# Editing a helical minibinder against a PLAT domain protein

The target was a PLAT domain-containing protein from Actinomycetes, and the sequence used may represent just one domain of it. Its binding site spanned several β-strands and the neighboring loops.

Target sequence: MSWGHVLATHSAQGEQETPERKGAPMDRYEITVETGNIENSGTDANVSITLYGDDGSAGPVRLDDSRDNFENGAIDRFVIDLTPVGRMTSILIGHDNSGNKSGWFLNRVIITDRRETVEFSAYRWLATDENDGKTEVRLARLHD

Starting minibinder, 63 residues: MTRYEAAFAELLARLRRAPSDGDVEELLQRFLDNAKKSKNPAASAAVLEKAQAALEEYRRRRS

A model of the two together, with the target as the first chain:
């Protein structure tokens, strides 16, 4: 069983053991997003990311949890299981420009998987009225 | 300080955390390229000069 399926212990309810499910392999990605600490850097918009690597891509996936994410100066950490992309080469990250505070100043994204830790640096606005007006950007990994 | 100057200060803080020499040049060049695309070029003009000077100084120091 490649993922923590919950059905293993149901004798009291008459449930039968299901056949072992084979899903696509998943890797755990720790995604850390650093929002700038300058006036109005934060965003209320919905943020999504796609990972690209030598073996394929994974996403888009929404970056959200129970906290108020992407505030000024925030460092937000997300742990997400995704189809493995191999050696990470780039990401696509952005937002849907929704909400009252929709513009976003992104510093960087750091992604750790079982193989490596990679930085994807932006240091730019993702906003319709700043820089090139785009709310989504493709970021190549920094060289090592 | 303009919001573009504040943005450059964020980048400078990153650069002080000891990235590799190739990363310094790449980060500065990306910042320059993005600032040149500004929809308000008057607002970004001063930061372009500062970022270009920083890139030139970095390249001189490496030579």
């Amino acid at each position: 069983m490649s993922w923590g399926h919950v059905l293993a212990t149901h004798s009291a309810q008459g449930e039968q053991e299901t056949p072992e499910r084979k899903g696509a392999p998943m890797d755990r990605y720790e995604i850390t997003v650093e929002t700038g600490n300058i006036e109005n850097s934060g965003t209320d918009a919905n943020v999504s990311i796609t990972l690209y690597g030598d073996d394929g891509s994974a996403g888009p996936v929404r970056l959200d949890d129970s906290r108020d994410n992407f505030e000024n100066g925030a460092i937000d950490r997300f742990v997400i299981d995704l189809t493995p992309v191999g050696r990470m080469t780039s990401i696509l990250i952005g937002h849907d420009n929704s909400g009252n505070k929709s513009g976003w100043f992104l510093n960087r994204v750091i992604i750790t998987d079982r193989r490596e830790t990679v930085e994807f640096s932006a240091y730019r606005w993702l906003a319709t009225d700043e820089n090139d007006g785009k709310t989504e950007v493709r970021l190549a990994r920094l060289h090592d | 300080m303009t919001r573009y100057e504040a943005a450059f200060a964020e980048l400078l803080a990153r650069l002080r955390r000891a990235p590799s020499d190739g990363d310094v040049e790449e980060l500065l060049q990306r910042f320059l390229d993005n600032a040149k695309k500004s929809k308000n070029p008057a607002a970004s003009a001063a930061v372009l000069e500062k970022a270009q000077a920083a890139l030139e100084e970095y390249r001189r120091r490496r030579s």

The target's strands presented the aromatic residues F105, Y123 and W125 among the polar or charged N107, R108, E119, S121 and R124. Its loops added N37 and I38, the stretch from E130 to G133, and L142. The binder's first helix lay over the aromatic residues, while its second ran from target L142 toward R124 and N131.

Every structure and binding outcome described here came from computational prediction rather than measurement. Each mutant was made from, and compared with, the best design so far, called the incumbent.

## 1. E10->Q/E26->Q

The mutant E10->Q/E26->Q was predicted to bind worse, so the starting design remained the incumbent. Both edits replaced a carboxylate with a neutral amide. In the first helix, Q10 kept the hydrogen bond to target N107, added one to the N37 backbone and reached G36, but lost contact with Y123. In the second helix, Q26 rested against target L142 as E26 had. These contacts did not clearly explain the decline.

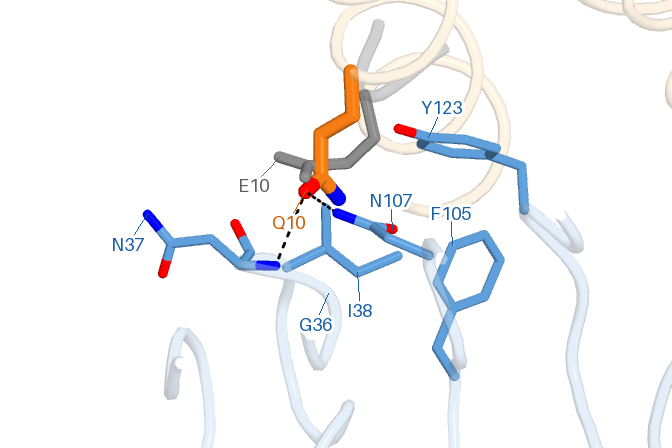
The E10->Q edit, with the old side chain in gray, the new one in orange, and target residues including N37, I38, N107 and Y123 in blue. These views use one predicted model apiece and draw its polar contacts as dashes; the discussion ignores those that don't recur across predictions.

## 2. N34->T

N34->T was predicted to be neutral and was not kept. In the second helix, N34 had hydrogen-bonded to target R124 and, through its backbone, to N131. Threonine touched both residues without either bond, while binder D23 gained a hydrogen bond to target H143. The losses and gains may have balanced.

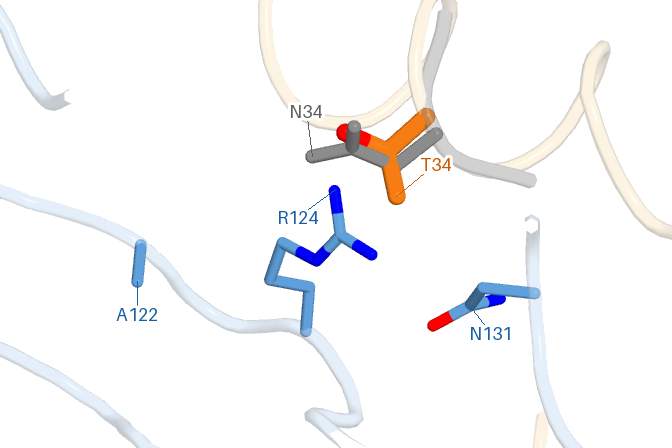
The N34->T edit beside target A122, R124 and N131.

## 3. L27->I/N34->T

The calculation disfavored L27->I/N34->T, leaving the starting design in place. T34 again gave up the hydrogen bonds to target R124 and N131, and I27, in the second helix, met target L142 as leucine had. Since N34->T alone had been neutral, isoleucine was the likelier cause, either by itself or in combination.

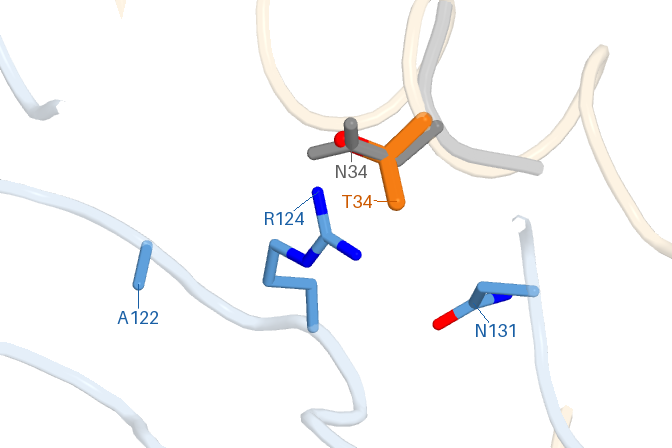
Target A122, R124 and N131 around the N34->T edit.

## 4. E10->Q/R17->E/R30->Q/N34->T

The predicted effect of E10->Q/R17->E/R30->Q/N34->T was positive, and this mutant became the incumbent. At the end of the first helix, R17 had placed a positive charge near target R108; E17 formed a salt bridge with it instead. Q10 again hydrogen-bonded to target N107 and the N37 backbone. In the second helix, Q30 kept arginine's bond to the target S121 backbone and exchanged the A140 backbone for that of A122. T34 lost asparagine's hydrogen bonds, and binder Y4 lost its bond to the target N131 backbone.

Turning repulsion into attraction was a plausible source of the gain, but no mutant isolated that edit.

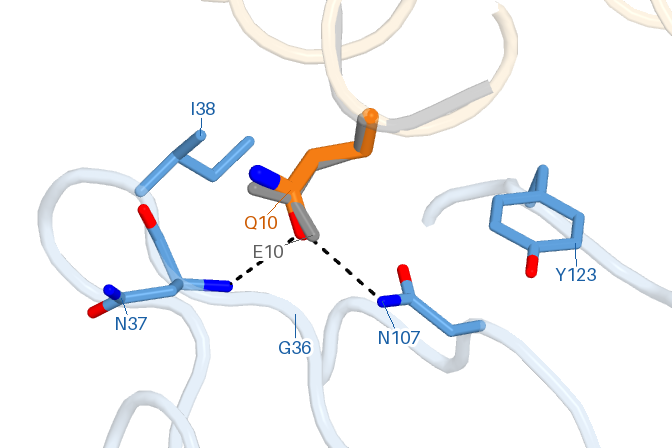
The E10->Q edit among target G36, N37, I38, N107 and Y123.

## 5. L27->I

On its own, L27->I was predicted to diminish binding, and it was dropped. Both side chains contacted target L142, so no lost partner accounted for the result. Isoleucine has the same volume as leucine but branches closer to the backbone, which may have fitted this version of the helix less comfortably.

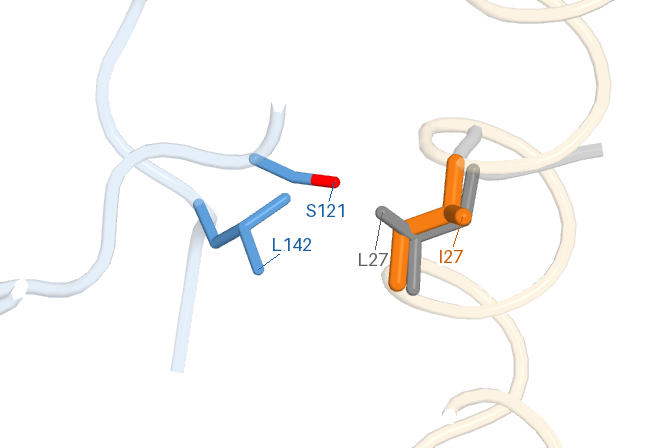
The L27->I edit near target S121 and L142.

## 6. E26->V/F31->Y

E26->V/F31->Y was predicted to be deleterious, and the incumbent stood. E26 had only grazed target R141, L142 and H143, whereas valine settled against L142. Position 31, also in the second helix, made marginal contact with target Y123 with either ring. Elsewhere, hydrogen bonds disappeared between binder Y4 and target E130, and between binder Q30 and the target A122 backbone. The added nonpolar contact may have been too small to offset these disturbances.

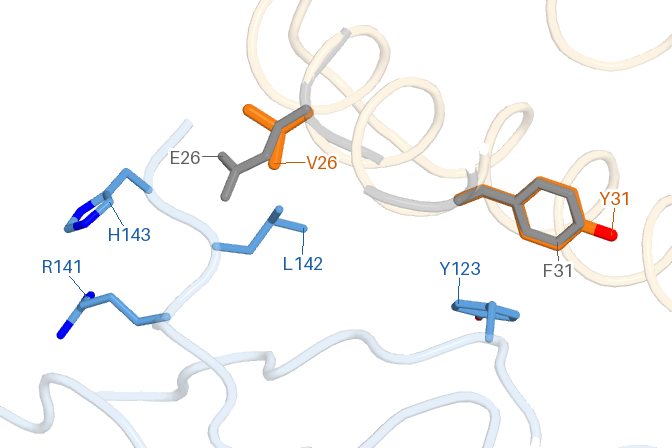
The E26->V/F31->Y edits with target Y123, R141, L142 and H143.

## 7. R3->K/L11->V

R3->K/L11->V was favored by the calculation, and both first-helix edits were carried forward. Lysine preserved the salt bridge to target E130 and the contact with W125, and also lay against E130. Valine touched target Y123 as leucine had. Binder Q10 now reached target G36, binder L27 reached Y123, and binder Q30 traded its bond to the A122 backbone for one to the S121 side chain. The smaller residues may have let the helices seat differently, though their contributions could not be separated.

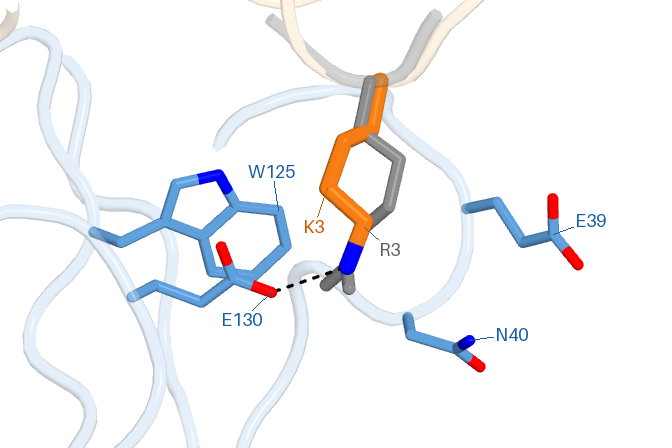
The R3->K edit with target E39, N40, W125 and E130.

## 8. R14->K/S38->Y

The mutant R14->K/S38->Y was predicted to bind far worse and was discarded. It could not be placed reliably on the target, so its contacts were unknown. In the incumbent's first helix, R14 had formed a salt bridge with target E119 and lain against Y123, despite the nearby positive charge of R108. Binder S38, in a loop, had only brushed target N131 and D132. Losing arginine's flat guanidinium group, adding a bulky ring to the loop, or both could have been responsible.

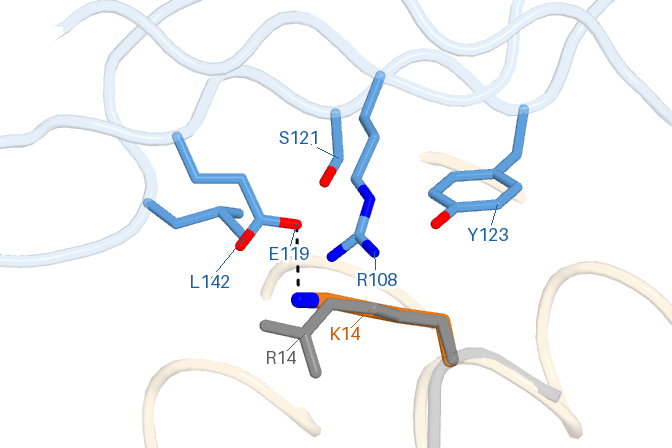
The R14->K edit with target R108, E119, S121, Y123 and L142.

## 9. A6->Q/D23->V

A6->Q/D23->V was predicted to boost binding and became the incumbent. In the first helix, Q6 retained alanine's contact with target I38 and reached far enough to hydrogen-bond to the E39 backbone. In the second, D23 had bonded to the target H143 backbone but sat near the like charge of D144. Valine gave up that bond and removed the repulsion while still touching L142 and D144. Either edit could have supplied the benefit.

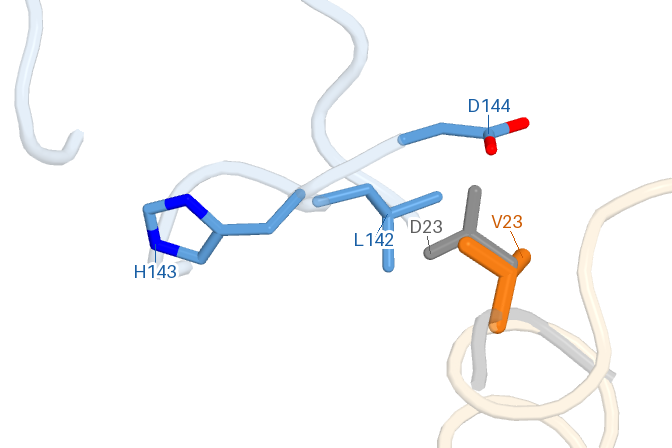
The D23->V edit beside target L142, H143 and D144.

## 10. Q10->L/V11->E/R14->A/E17->F

The predicted effect of Q10->L/V11->E/R14->A/E17->F was strongly negative, and none of these edits was kept. No dependable model of the complex emerged, but the old contacts suggested why. L10 could not reproduce glutamine's hydrogen bonds to target N37 and N107, and A14 and F17 could not form the salt bridges to target E119 and R108. E11 also put a charge where valine had met target Y123. Much of the first helix's complementary chemistry was removed at once, so no single edit could be blamed.

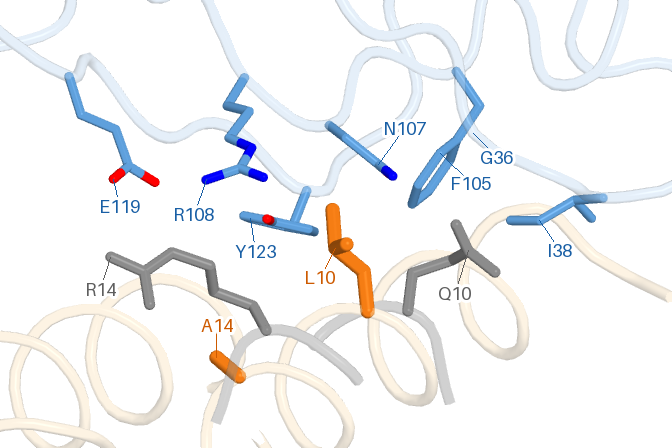
The Q10->L/R14->A edits, overlaid on the earlier design's pose, with target residues including I38, N107, R108, E119 and Y123.

## 11. A35->L

A35->L was predicted to be beneficial and was carried forward. Neither residue at this second-helix position made consistent contact with the target. Binder Q10 actually lost contact with target G36 and F105, as did binder L27 with target Y123, so the interface did not explain the gain. Leucine may have improved packing within the binder itself.

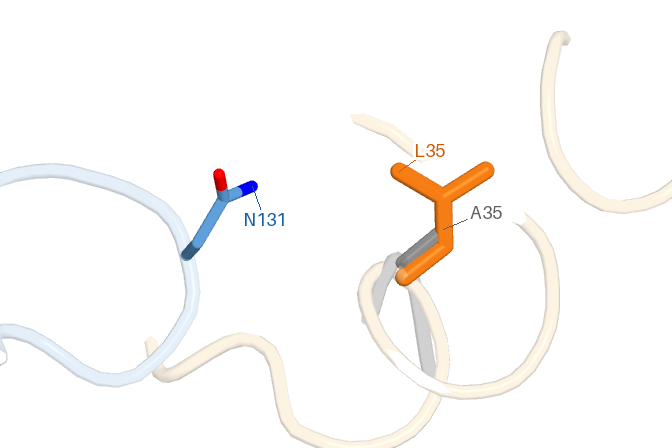
The A35->L edit shown with target N131.

## 12. R14->Q/L27->Y

R14->Q/L27->Y was heavily disfavored by the calculation, and the incumbent was retained. The prediction gave no trustworthy bound arrangement. Neutral glutamine could not replace the salt bridge from binder R14 to target E119, and tyrosine may have been too large for leucine's place beside target L142. Either change might have unseated the binder.

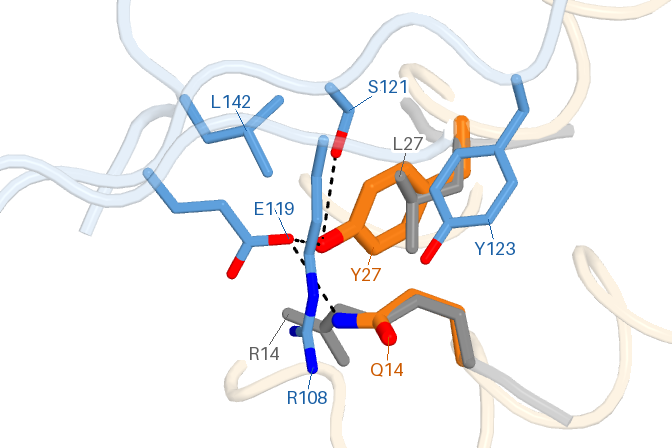
The R14->Q/L27->Y edits with target R108, E119, S121, Y123 and L142.

## 13. A18->R/Q30->I

A18->R/Q30->I left predicted binding about the same and was not adopted. Binder position 18, in the loop between the helices, had no stable target partner before or after. Isoleucine lost Q30's hydrogen bonds to target S121 and only skimmed S121, A122 and L142, and binder K3 lost contact with target W125. In possible compensation, binder S20 gained a hydrogen bond to target D144, and binder Q10 regained target G36 and F105.

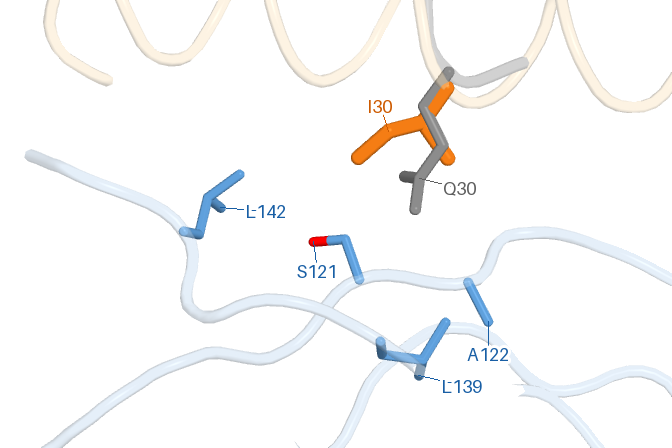
The Q30->I edit near target S121, A122, L139 and L142.

## 14. R14->H

The single edit R14->H was predicted to diminish binding sharply, so arginine stayed. Histidine touched target R108 and Y123 and hydrogen-bonded to E119 and Y123, but the salt bridge was gone. Binder Q30 also lost its bond to the target S121 side chain and its close fit against S121 and A122. Histidine is shorter than arginine and usually neutral, and its hydrogen bonds apparently made a poor substitute. Together with the earlier mutants at this position, this suggested a need for arginine's combination of reach, shape and charge.

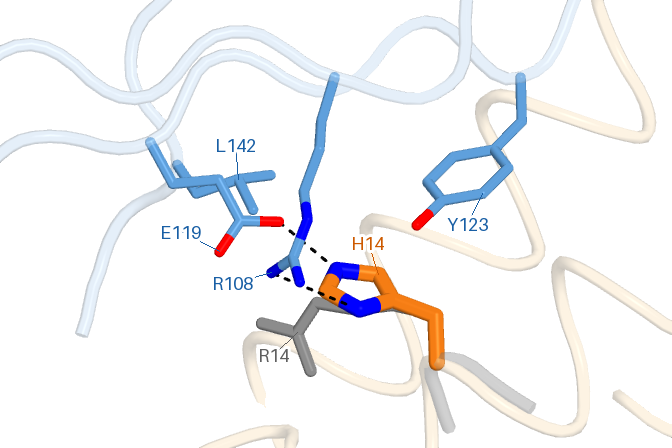
The R14->H edit among target R108, E119, Y123 and L142.

## 15. Q6->Y

Q6->Y had a negative predicted effect and was set aside. Tyrosine spread over target G36, N37 and I38 and hydrogen-bonded to the N37 backbone, whereas glutamine had bonded to the E39 backbone. Meanwhile, binder Q10 lost both its bond and its contact with target N37. The ring seemed to gain its partner at the expense of a neighbor one helical turn away.

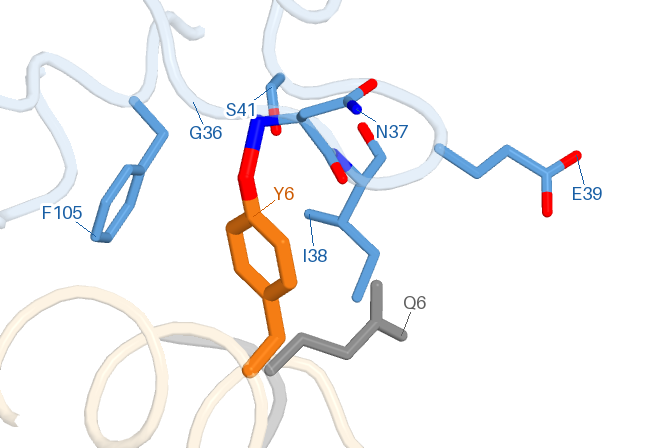
The Q6->Y edit with target residues including G36, N37, I38 and E39.

## 16. R16->Q/L27->I

The calculation was roughly indifferent to R16->Q/L27->I, and the incumbent was unchanged. Position 16, in the first helix, had no persistent target contact with either side chain. I27 kept the contact with target L142 and this time also reached Y123. That contact, the accompanying edit or the changes accumulated in the binder may have offset isoleucine's earlier cost.

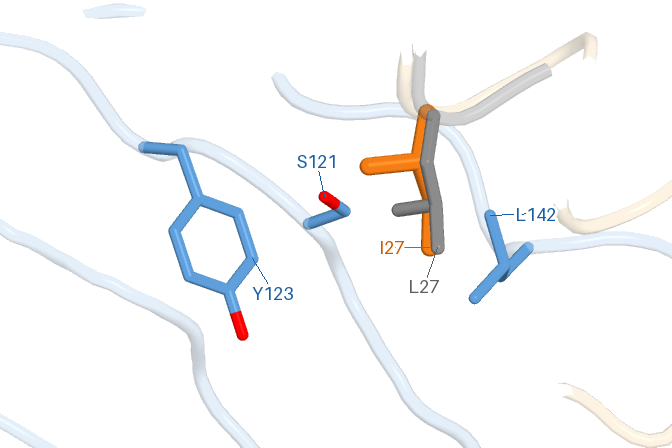
The L27->I edit with target S121, Y123 and L142.

## The final design

The best design was mutant 11, which was predicted to bind far better than the starting design and had a confidently modelled interface. It carried R3->K/A6->Q/E10->Q/L11->V/R17->E/D23->V/R30->Q/N34->T/A35->L.

Final sequence: MTKYEQAFAQVLARLREAPSDGVVEELLQQFLDTLKKSKNPAASAAVLEKAQAALEEYRRRRS

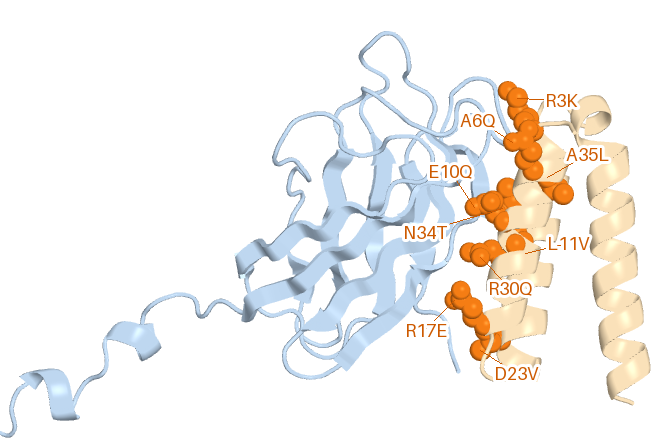
The whole final complex, with the target in pale blue, the binder in pale orange, and side chains that differ from the start as orange spheres.

## What this target wanted from a binder

The clearest predicted preference was for arginine at binder position 14, paired with target E119 and lying against Y123. Every mutant that replaced it fared far worse, although only histidine was tested alone. Around it, the favored first helix had compact nonpolar residues at 7 and 11 against target F105 and Y123, and glutamines at 6 and 10 bonding to the target's N37–E39 loop backbone and N107. Binder K3 and Y4 engaged target E130.

On the second helix, the predictions favored a design with nonpolar V23 and L27 against target L142, and leucine at 35 despite its lack of a steady target partner. Binder Q30 met target S121 and binder T34 met R124 and N131, but hydrogen bonds at these two positions appeared replaceable. Beyond the helix, binder K39 made a backbone hydrogen bond with target N131 in both the starting and final designs.

Mutants that removed like charges at binder 17 and 23, near target R108 and D144, were favored, though always with other edits, and the E17 salt bridge was not among the final contacts. The predictions argued against replacing R14, placing tyrosine at 6, or stripping the first helix of its polar contacts. They also favored keeping leucine at 27, since mutants with isoleucine there were at best neutral.